# Shaping a minibinder against a thiolase surface

The surface this binder covers is a stretch of β-strands, bordered by loops and short helical segments, on a protein annotated as a thiolase from Pseudomonadota. The binder has 69 residues, with three strands and a helix. All structures here are models, and every effect on binding is a computed estimate that no experiment has checked.

Target sequence: MPYLPDTVPAPHVDDVNGPFWEHCNDRRLAFQQCGDCRTLVHPPLPVCPRCQSLDRQWRQAPDEAIVFSFTWAHTAAHDSVRESLPYNIVLVEFPSLPGVRLISNVLDVAPGELSIGDPLRLAWDANGEAGQMLPRFRKRES

Starting binder: GYSYQVVVFYDPRAENDYKYFVVVVLFDEDTLSLTKFEEMSGVSKKEAKEVAEELKRIFGASDVIVVEN

A model of the two together, with the target as the first chain:
């Protein structure tokens, strides 16, 4: 039996979200786009939430982003993150690709060094042994 | 491993008292990567905290993280 309620999807890569992560391994941040109504969505869905199309395409995002909203976690949910406290949780948006936002982290900043509207640039982070490329961000000079 | 977290964000573009949104995120504890799972928007701060605690119970989330501003 899974640990999670039946209504909660598994935390693993699956057929629906797999292409997002494969693009990341190619250092491409790409968001799912409906082939019929052009709605952008993230995280990926098997069906377009606007028009119910099954035609799922992928649109590469620009490297430039901004901080839409953010917070800081000050308590460890798990022992593995205790040495990383405090860590930020940032919702980023892309001015030149409106309609999607990505939850990520901004590297090399301390509390007090993030503000809404801060300009960001995509930065690729290899997670060490696994080699999966993860999209992170760094503050950009204005 | 993976866990759920519930995050309350401030919406900088809201023009009324419903300035918060609540996101259930799937958290990869090894990489600190986050994936949005669910979102509820257009609530007051009080409502956001109440919804976040309910979502914590529903998803078995490890934490509720509320914006500090």
């Amino acid at each position: 039996m899974p640990y999670l309620p039946d209504t909660v999807p598994a935390p693993h890569v699956d057929d629906v979200n797999g292409p997002f992560w494969e693009h990341c391994n190619d250092r491409r941040l790409a968001f799912q786009q409906c082939g019929d109504c052009r709605t952008l969505v993230h995280p990926p869905l098997p069906v377009c939430p606007r028009c119910q199309s099954l035609d799922r395409q992928w649109r590469q995002a620009p490297d430039e982003a901004i901080v839409f909203s953010f917070t800081w976690a000050h308590t460890a949910a798990h022992d593995s993150v205790r040495e990383s406290l405090p860590y930020n949780i940032v919702l980023v948006e892309f001015p030149s690709l409106p309609g999607v936002r990505l939850i990520s982290n901004v590297l090399d900043v301390a509390p007090g060094e993030l503000s809404i509207g801060d300009p960001l640039r995509l930065a690729w982070d290899a997670n060490g042994e696994a080699g999966q490329m993860l999209p992170r961000f760094r503050k950009r000079e204005s | 491993g993976y866990s759920y977290q519930v995050v309350v964000f401030y919406d900088p573009r809201a023009e009324n008292d419903y300035k918060y949104f609540v996101v259930v995120v799937l958290f990869d504890e090894d990489t600190l990567s986050l994936t949005k799972f669910e979102e509820m928007s257009g609530v007051s701060k009080k409502e956001a905290k109440e919804v976040a605690e309910e979502l914590k119970r529903i998803f078995g989330a490890s934490d509720v993280i509320v914006v500090e501003n």

Each mutant carries two replacements in the binder and is compared with the baseline, the best design so far. Because replacements come in pairs, an outcome belongs to the pair. Residues belong to the binder unless marked as the target's.

## Strand 3 and the C-terminal loop

Thr31Ala/Leu32Lys, where a loop enters strand 3, is expected to hurt. Ala31 gains a backbone hydrogen bond to target Asn127 and settles against target Leu134, while Lys32 keeps leucine's contacts with target Val81 and Arg136. One possible cost is placing a charge beside the nonpolar valine. The starting design remains the baseline.

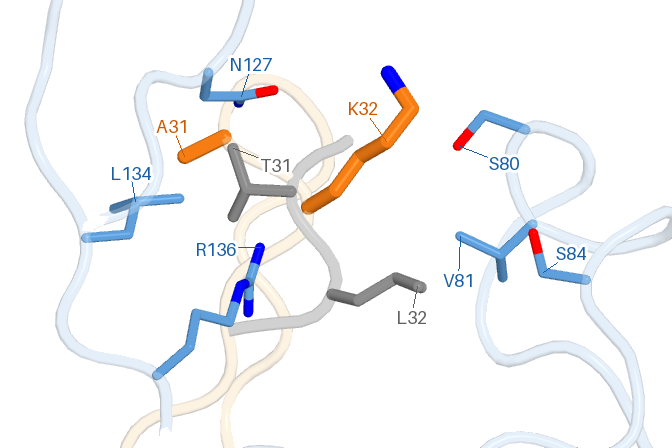
Thr31Ala/Leu32Lys near target Val81, Asn127, Leu134 and Arg136, with old side chains in gray, new ones in orange and target residues in blue. Here and below, any dashes link polar atoms that lie close in one sampled model; the discussion ignores those that don't recur across predictions.

Lys36Leu/Val67Ile is expected to hurt badly and is dropped. In the baseline, Lys36 of strand 3 rests on target Pro43, and loop residue Val67 grazes target Phe70 and Thr71. The mutant cannot be placed reliably on the target, so there are no new contacts to interpret.

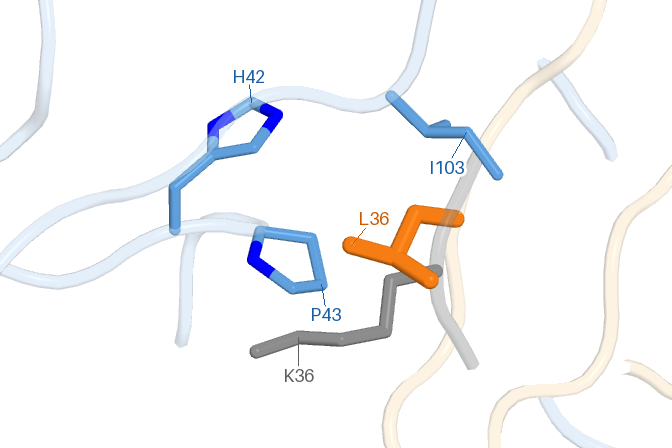
Lys36Leu with target His42, Pro43 and Ile103.

Two loop replacements, Asn16Asp/Val66Pro, are expected to help greatly. Position 16 has no lasting target contact before or after. Val66 only brushes target Thr71, whereas Pro66 makes a backbone hydrogen bond to it. Proline restricts the backbone and may hold its carbonyl ready for that bond. Elsewhere, Val7 gains contact with target Ile89, and Tyr2 hydrogen-bonds to target Glu129. This mutant becomes the baseline.

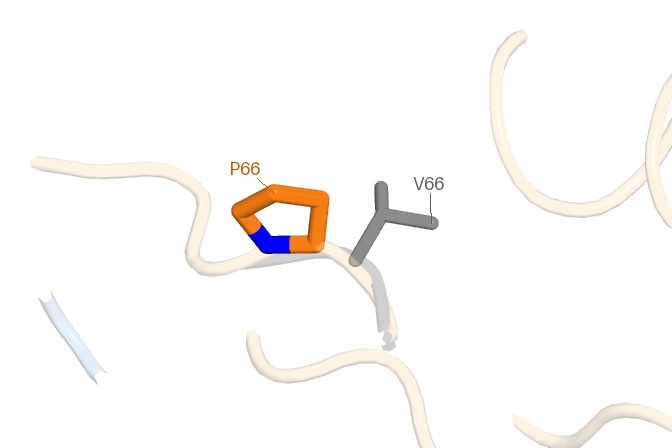
Val66Pro, with no target residue close enough to be drawn.

## The loops and the helix

With Glu29Lys/Ile58Glu, the change is expected to hurt substantially. Loop residue 29 stays against target His78 but leaves target Val81. In the helix, Ile58 lies on target Tyr3, and glutamate gives up that contact, plausibly because a carboxylate makes a poor partner for an aromatic face. Neither replacement is kept.

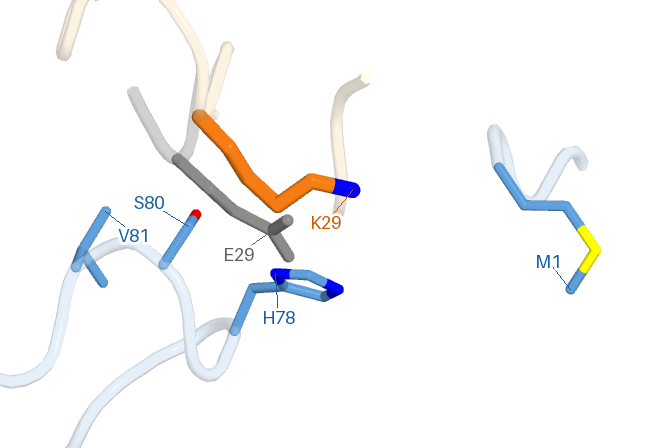
Glu29Lys beside target His78, Ser80 and Val81.

Val8Gln/Ile65Leu is also expected to hurt a great deal, and the baseline stands. Position 8, in strand 1, loses its slight contact with target Thr71. In the loop, Leu65 still meets target Thr71 and Ala73 but misses target Ile89, which Ile65 reaches. The two side chains are isomers, so the point of branching may matter here.

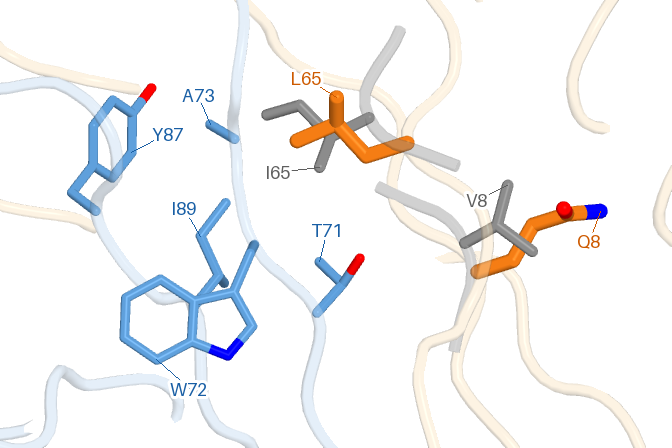
Val8Gln/Ile65Leu with target Thr71, Ala73, Tyr87 and Ile89.

The mutant Arg13Leu/Leu34Tyr is expected to hurt and is set aside. Loop residue 13 still touches target Phe68, but leucine gives up the salt bridge to target Glu93, while also removing a like charge near target Arg101. In strand 3, Tyr34 meets the same target Ile89 and Ile103 as leucine, so its extra bulk finds no new partner.

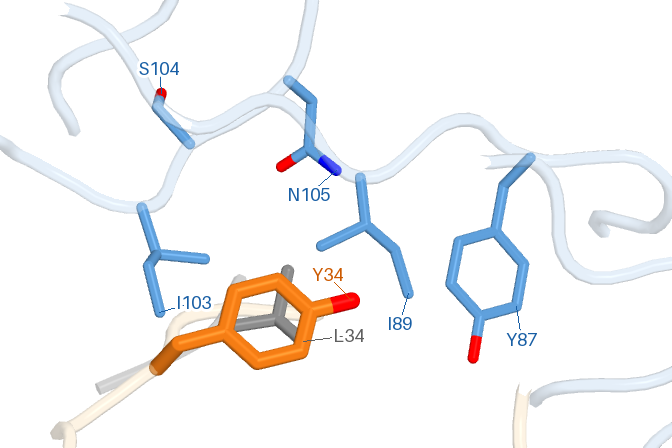
Leu34Tyr among target Tyr87, Ile89, Ile103 and Asn105.

Glu29Lys/Arg57Phe is expected to hurt, though less than the earlier pairing with Lys29. The lysine again keeps target His78 and loses target Val81. Helix position 57 only skims the target's N-terminal residues with either side chain, so the new ring has little to bury itself against. The baseline is unchanged.

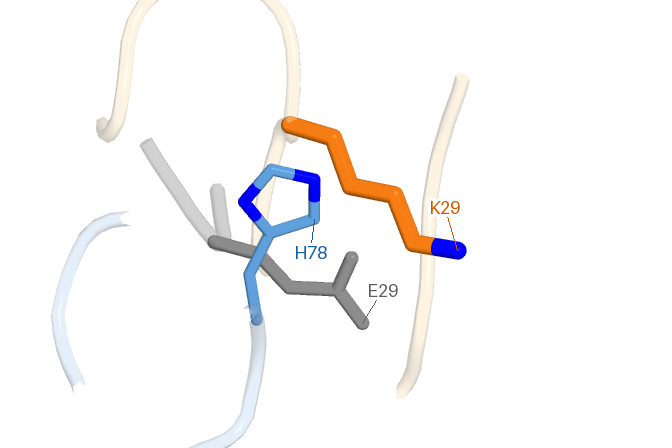
Glu29Lys near target His78, with the old binder laid onto the new pose.

## Strand 2 and its neighbors

Leu26Gln/Leu34Val is expected to hurt severely and is discarded. Leu26, in strand 2, sits on target Pro11, a nonpolar contact that glutamine does not maintain. Val34 keeps target Ile103 but falls short of target Ile89. The binder also shifts, and Phe27 leaves target Tyr87.

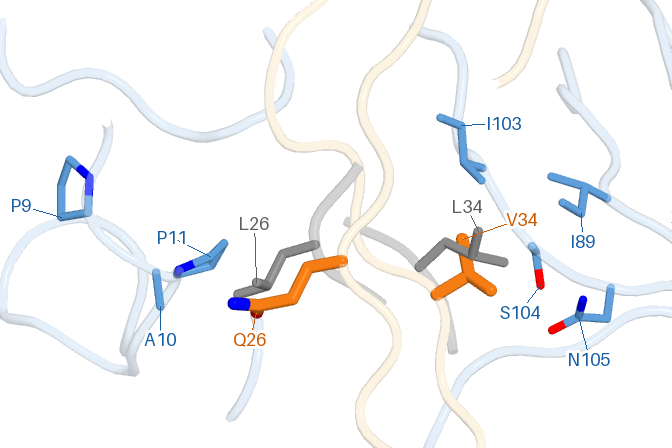
Leu26Gln/Leu34Val with target Pro11, Ile89 and Ile103.

Phe27Asn/Lys36Leu is likewise expected to hurt heavily. The Phe27 ring in strand 2 lies against target Val81 and Tyr87, whereas the small, polar asparagine only grazes target Ala77 and His78. Leu36 loses target Pro43, and the binder moves. Losing packing at two separate sites could explain the result, and the baseline stays.

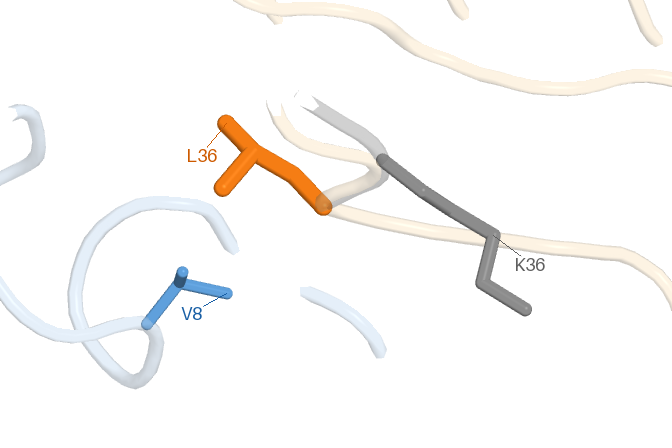
Lys36Leu near target Val8, with the old binder laid onto the new pose.

The pair Tyr2Ile/Phe27Tyr is expected to hurt considerably and is not kept. Tyr2, in the N-terminal loop, covers target Val8, Ala10 and Pro11 and hydrogen-bonds to target Glu129; isoleucine holds none of these. In a shifted pose, Tyr27 makes only glancing contact with target Ser80 and Val81. Its hydroxyl may fit poorly where phenylalanine packs.

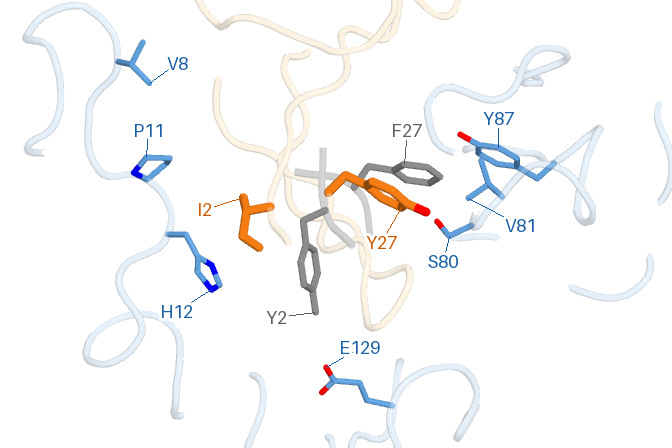
Tyr2Ile/Phe27Tyr with target Val8, Pro11, Val81, Tyr87 and Glu129.

## Strand 3 and the surface around target Ile103

Glu29Pro/Leu34Ala is expected to help. Pro29 keeps target His78 but loses target Val81, and Ala34 trades leucine's packing on target Ile89 and Ile103 for a light touch on the latter. These losses do not explain the gain. Proline may stiffen the loop, or alanine may let the binder settle differently: Leu32 gains contact with target Val81, and Ser3 hydrogen-bonds to target His78. Both replacements enter the baseline.

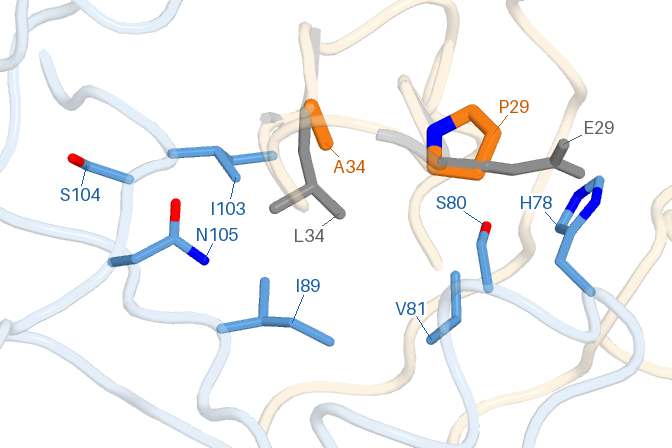
Glu29Pro/Leu34Ala with target His78, Val81, Ile89 and Ile103.

Val8Thr/Leu32Tyr is expected to hurt sharply and goes no further. Thr8 brushes target Thr71 much as valine does. Leu32, however, packs against target Val81 and Tyr87 and makes a backbone hydrogen bond to target Asn105, whereas Tyr32 ends up on target Leu4 and Val8 as the binder shifts. The ring may be too bulky for leucine's site.

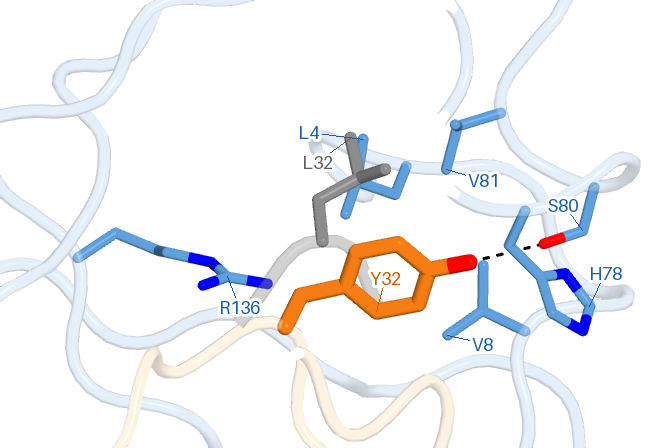
Leu32Tyr with target Leu4, Val8 and Val81, the old binder laid onto the new pose.

Ala34Val/Glu38Tyr, both in strand 3, is expected to hurt markedly. Val34 makes fuller contact with target Ile103 than alanine does, and position 38 has no stable partner either way. The contacts leave the loss unexplained, a reminder that added packing need not improve a design. The baseline keeps Ala34 and Glu38.

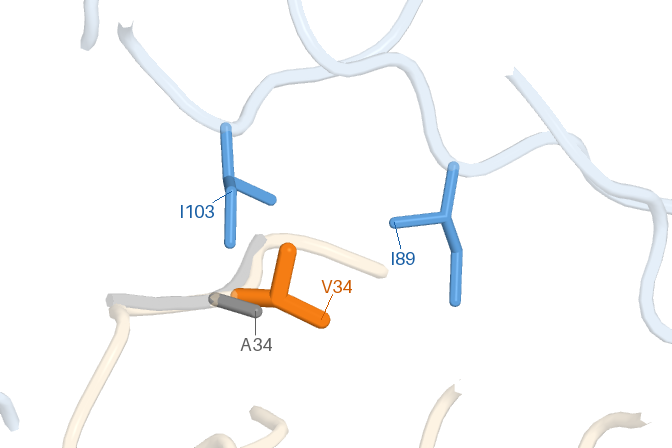
Ala34Val facing target Ile89 and Ile103.

Ser33Gly/Ile65Leu is expected to hurt greatly and is dropped. In the baseline, Ser33 of strand 3 lightly touches target Asn105, Leu134 and Arg136, while Ile65 lies on target Thr71, Ala73 and Ile89. The mutant has no dependable placement. Glycine may loosen the strand, but Leu65 also appears in an earlier poor mutant, so the cause stays open.

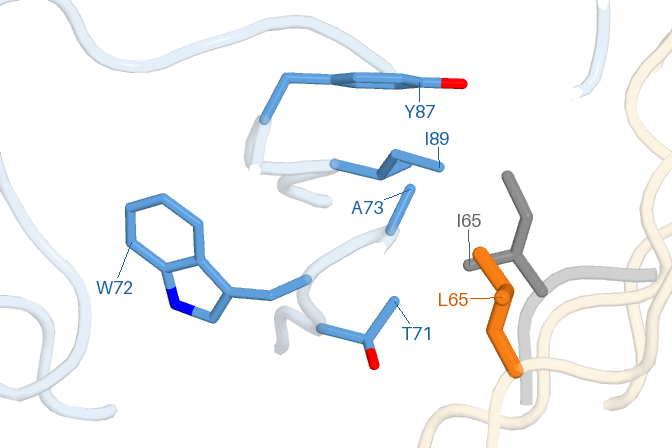
Ile65Leu with target Thr71, Ala73, Tyr87 and Ile89.

## The target's loops and the region around its Trp21

Pro29Lys/Asp63Glu, both in loops, is expected to make little difference. Lys29 retains target His78, and Glu63 preserves aspartate's contact with target Ala76 and its hydrogen bond to the backbone of target Ala77. Lysine at 29 is therefore tolerable in this setting, which cautions against blaming it alone for the earlier losses. The baseline keeps Pro29 and Asp63.

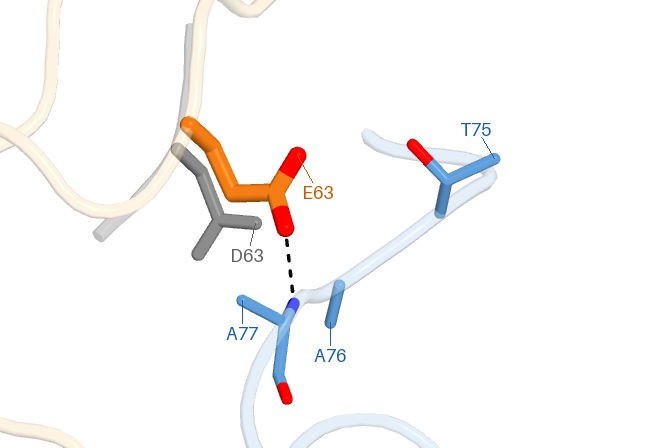
Asp63Glu beside target Thr75, Ala76 and Ala77.

Thr35Tyr/Asp63Phe is expected to hurt badly. In strand 3, Thr35 just reaches target Trp21 and Pro43, while tyrosine packs against target Pro11 and Trp21. Phe63 spreads over target Thr75, Ala76 and Ala77 but cannot accept the hydrogen bond that both acidic residues make. That loss may outweigh the added packing, and neither ring is retained.

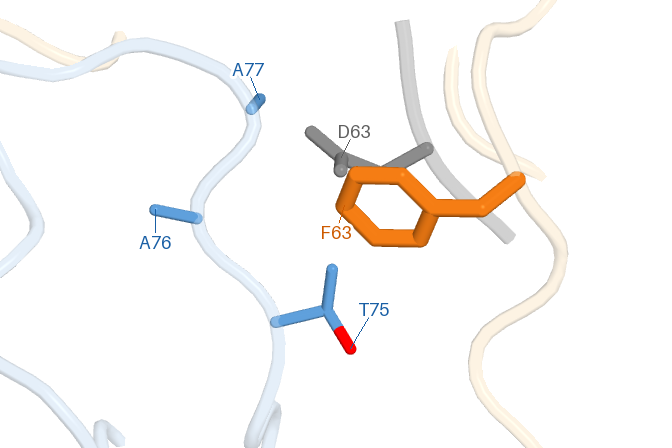
Asp63Phe against target Thr75, Ala76 and Ala77.

For Tyr2His/Thr35His, the change is expected to hurt substantially, leaving the baseline in place. Position 2 swaps a faint contact with target Glu129 for one with target Ala10. His35 lies on target Trp21, but the binder shifts and Lys36 leaves target Pro43. Both rings tried at 35 come with large losses, suggesting that bulk there is awkward.

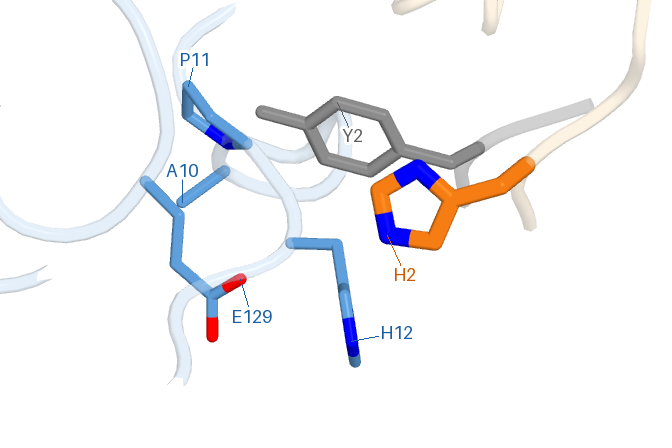
Tyr2His near target Ala10, Pro11, His12 and Glu129.

Asp11Ala/Ser33Phe is expected to help. Loop residue 11 goes from grazing target Phe68 to packing on it, although Pro12 and Arg13 leave that ring. Where serine makes only light contacts, Phe33 nestles among target Trp21, Ser104, Leu134 and Pro135. Covering this largely nonpolar patch and removing a charge beside an aromatic ring are both plausible contributions. The pair joins the baseline.

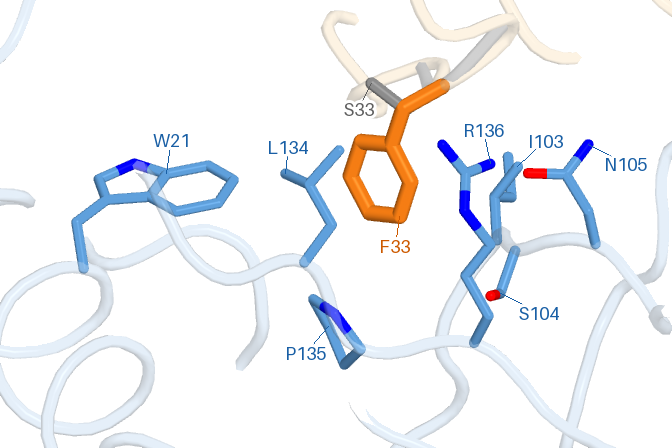
Ser33Phe among target Trp21, Ser104, Leu134 and Pro135.

## What this target wants from a binder

The best design carries Asp11Ala/Asn16Asp/Glu29Pro/Ser33Phe/Leu34Ala/Val66Pro. It is predicted to be far better than the start, with a confidently modeled interface.

Final binder: GYSYQVVVFYAPRAEDDYKYFVVVVLFDPDTLFATKFEEMSGVSKKEAKEVAEELKRIFGASDVIPVEN

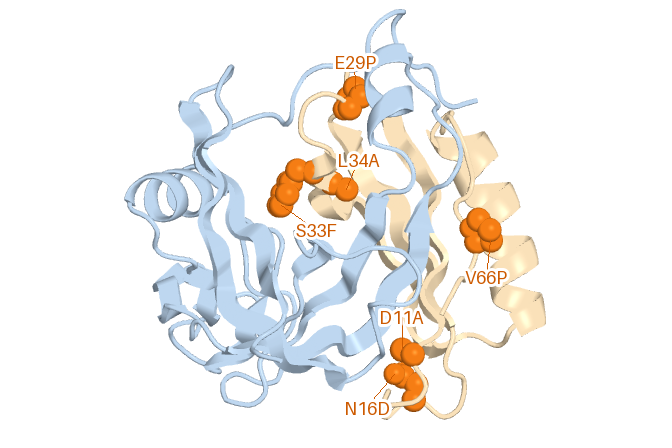
The whole final complex, with the target in pale blue, the binder in pale orange and side chains that differ from the start as orange spheres.

The predictions favor nonpolar side chains of the right shape across the center of the interface. Phe27 and Leu32 cover target Val81 and Tyr87, Ile65 meets target Ala73 and Ile89, and Phe33 occupies the patch by target Trp21 and Leu134. Phe9 and Phe21 add aromatic packing on the target's strands, though neither is tested by replacement. Small alanines suit positions 11 and 34, and Tyr2 rests on the target's N-terminal loop.

Around this center, the models favor Pro66 with its backbone hydrogen bond to target Thr71, Lys36 beside target His42 and Pro43, and either acidic residue at 63. Position 29 accepts proline or, in one setting, lysine.

With the caution that every replacement has a partner, the predictions argue against polar groups at 26, 27 and 32, rings at 35 and 63, valine or tyrosine at 34, glycine at 33, and leucine at 36 or 65. They favor extra bulk only selectively, as at position 33, where a nonpolar patch appears to have room for it.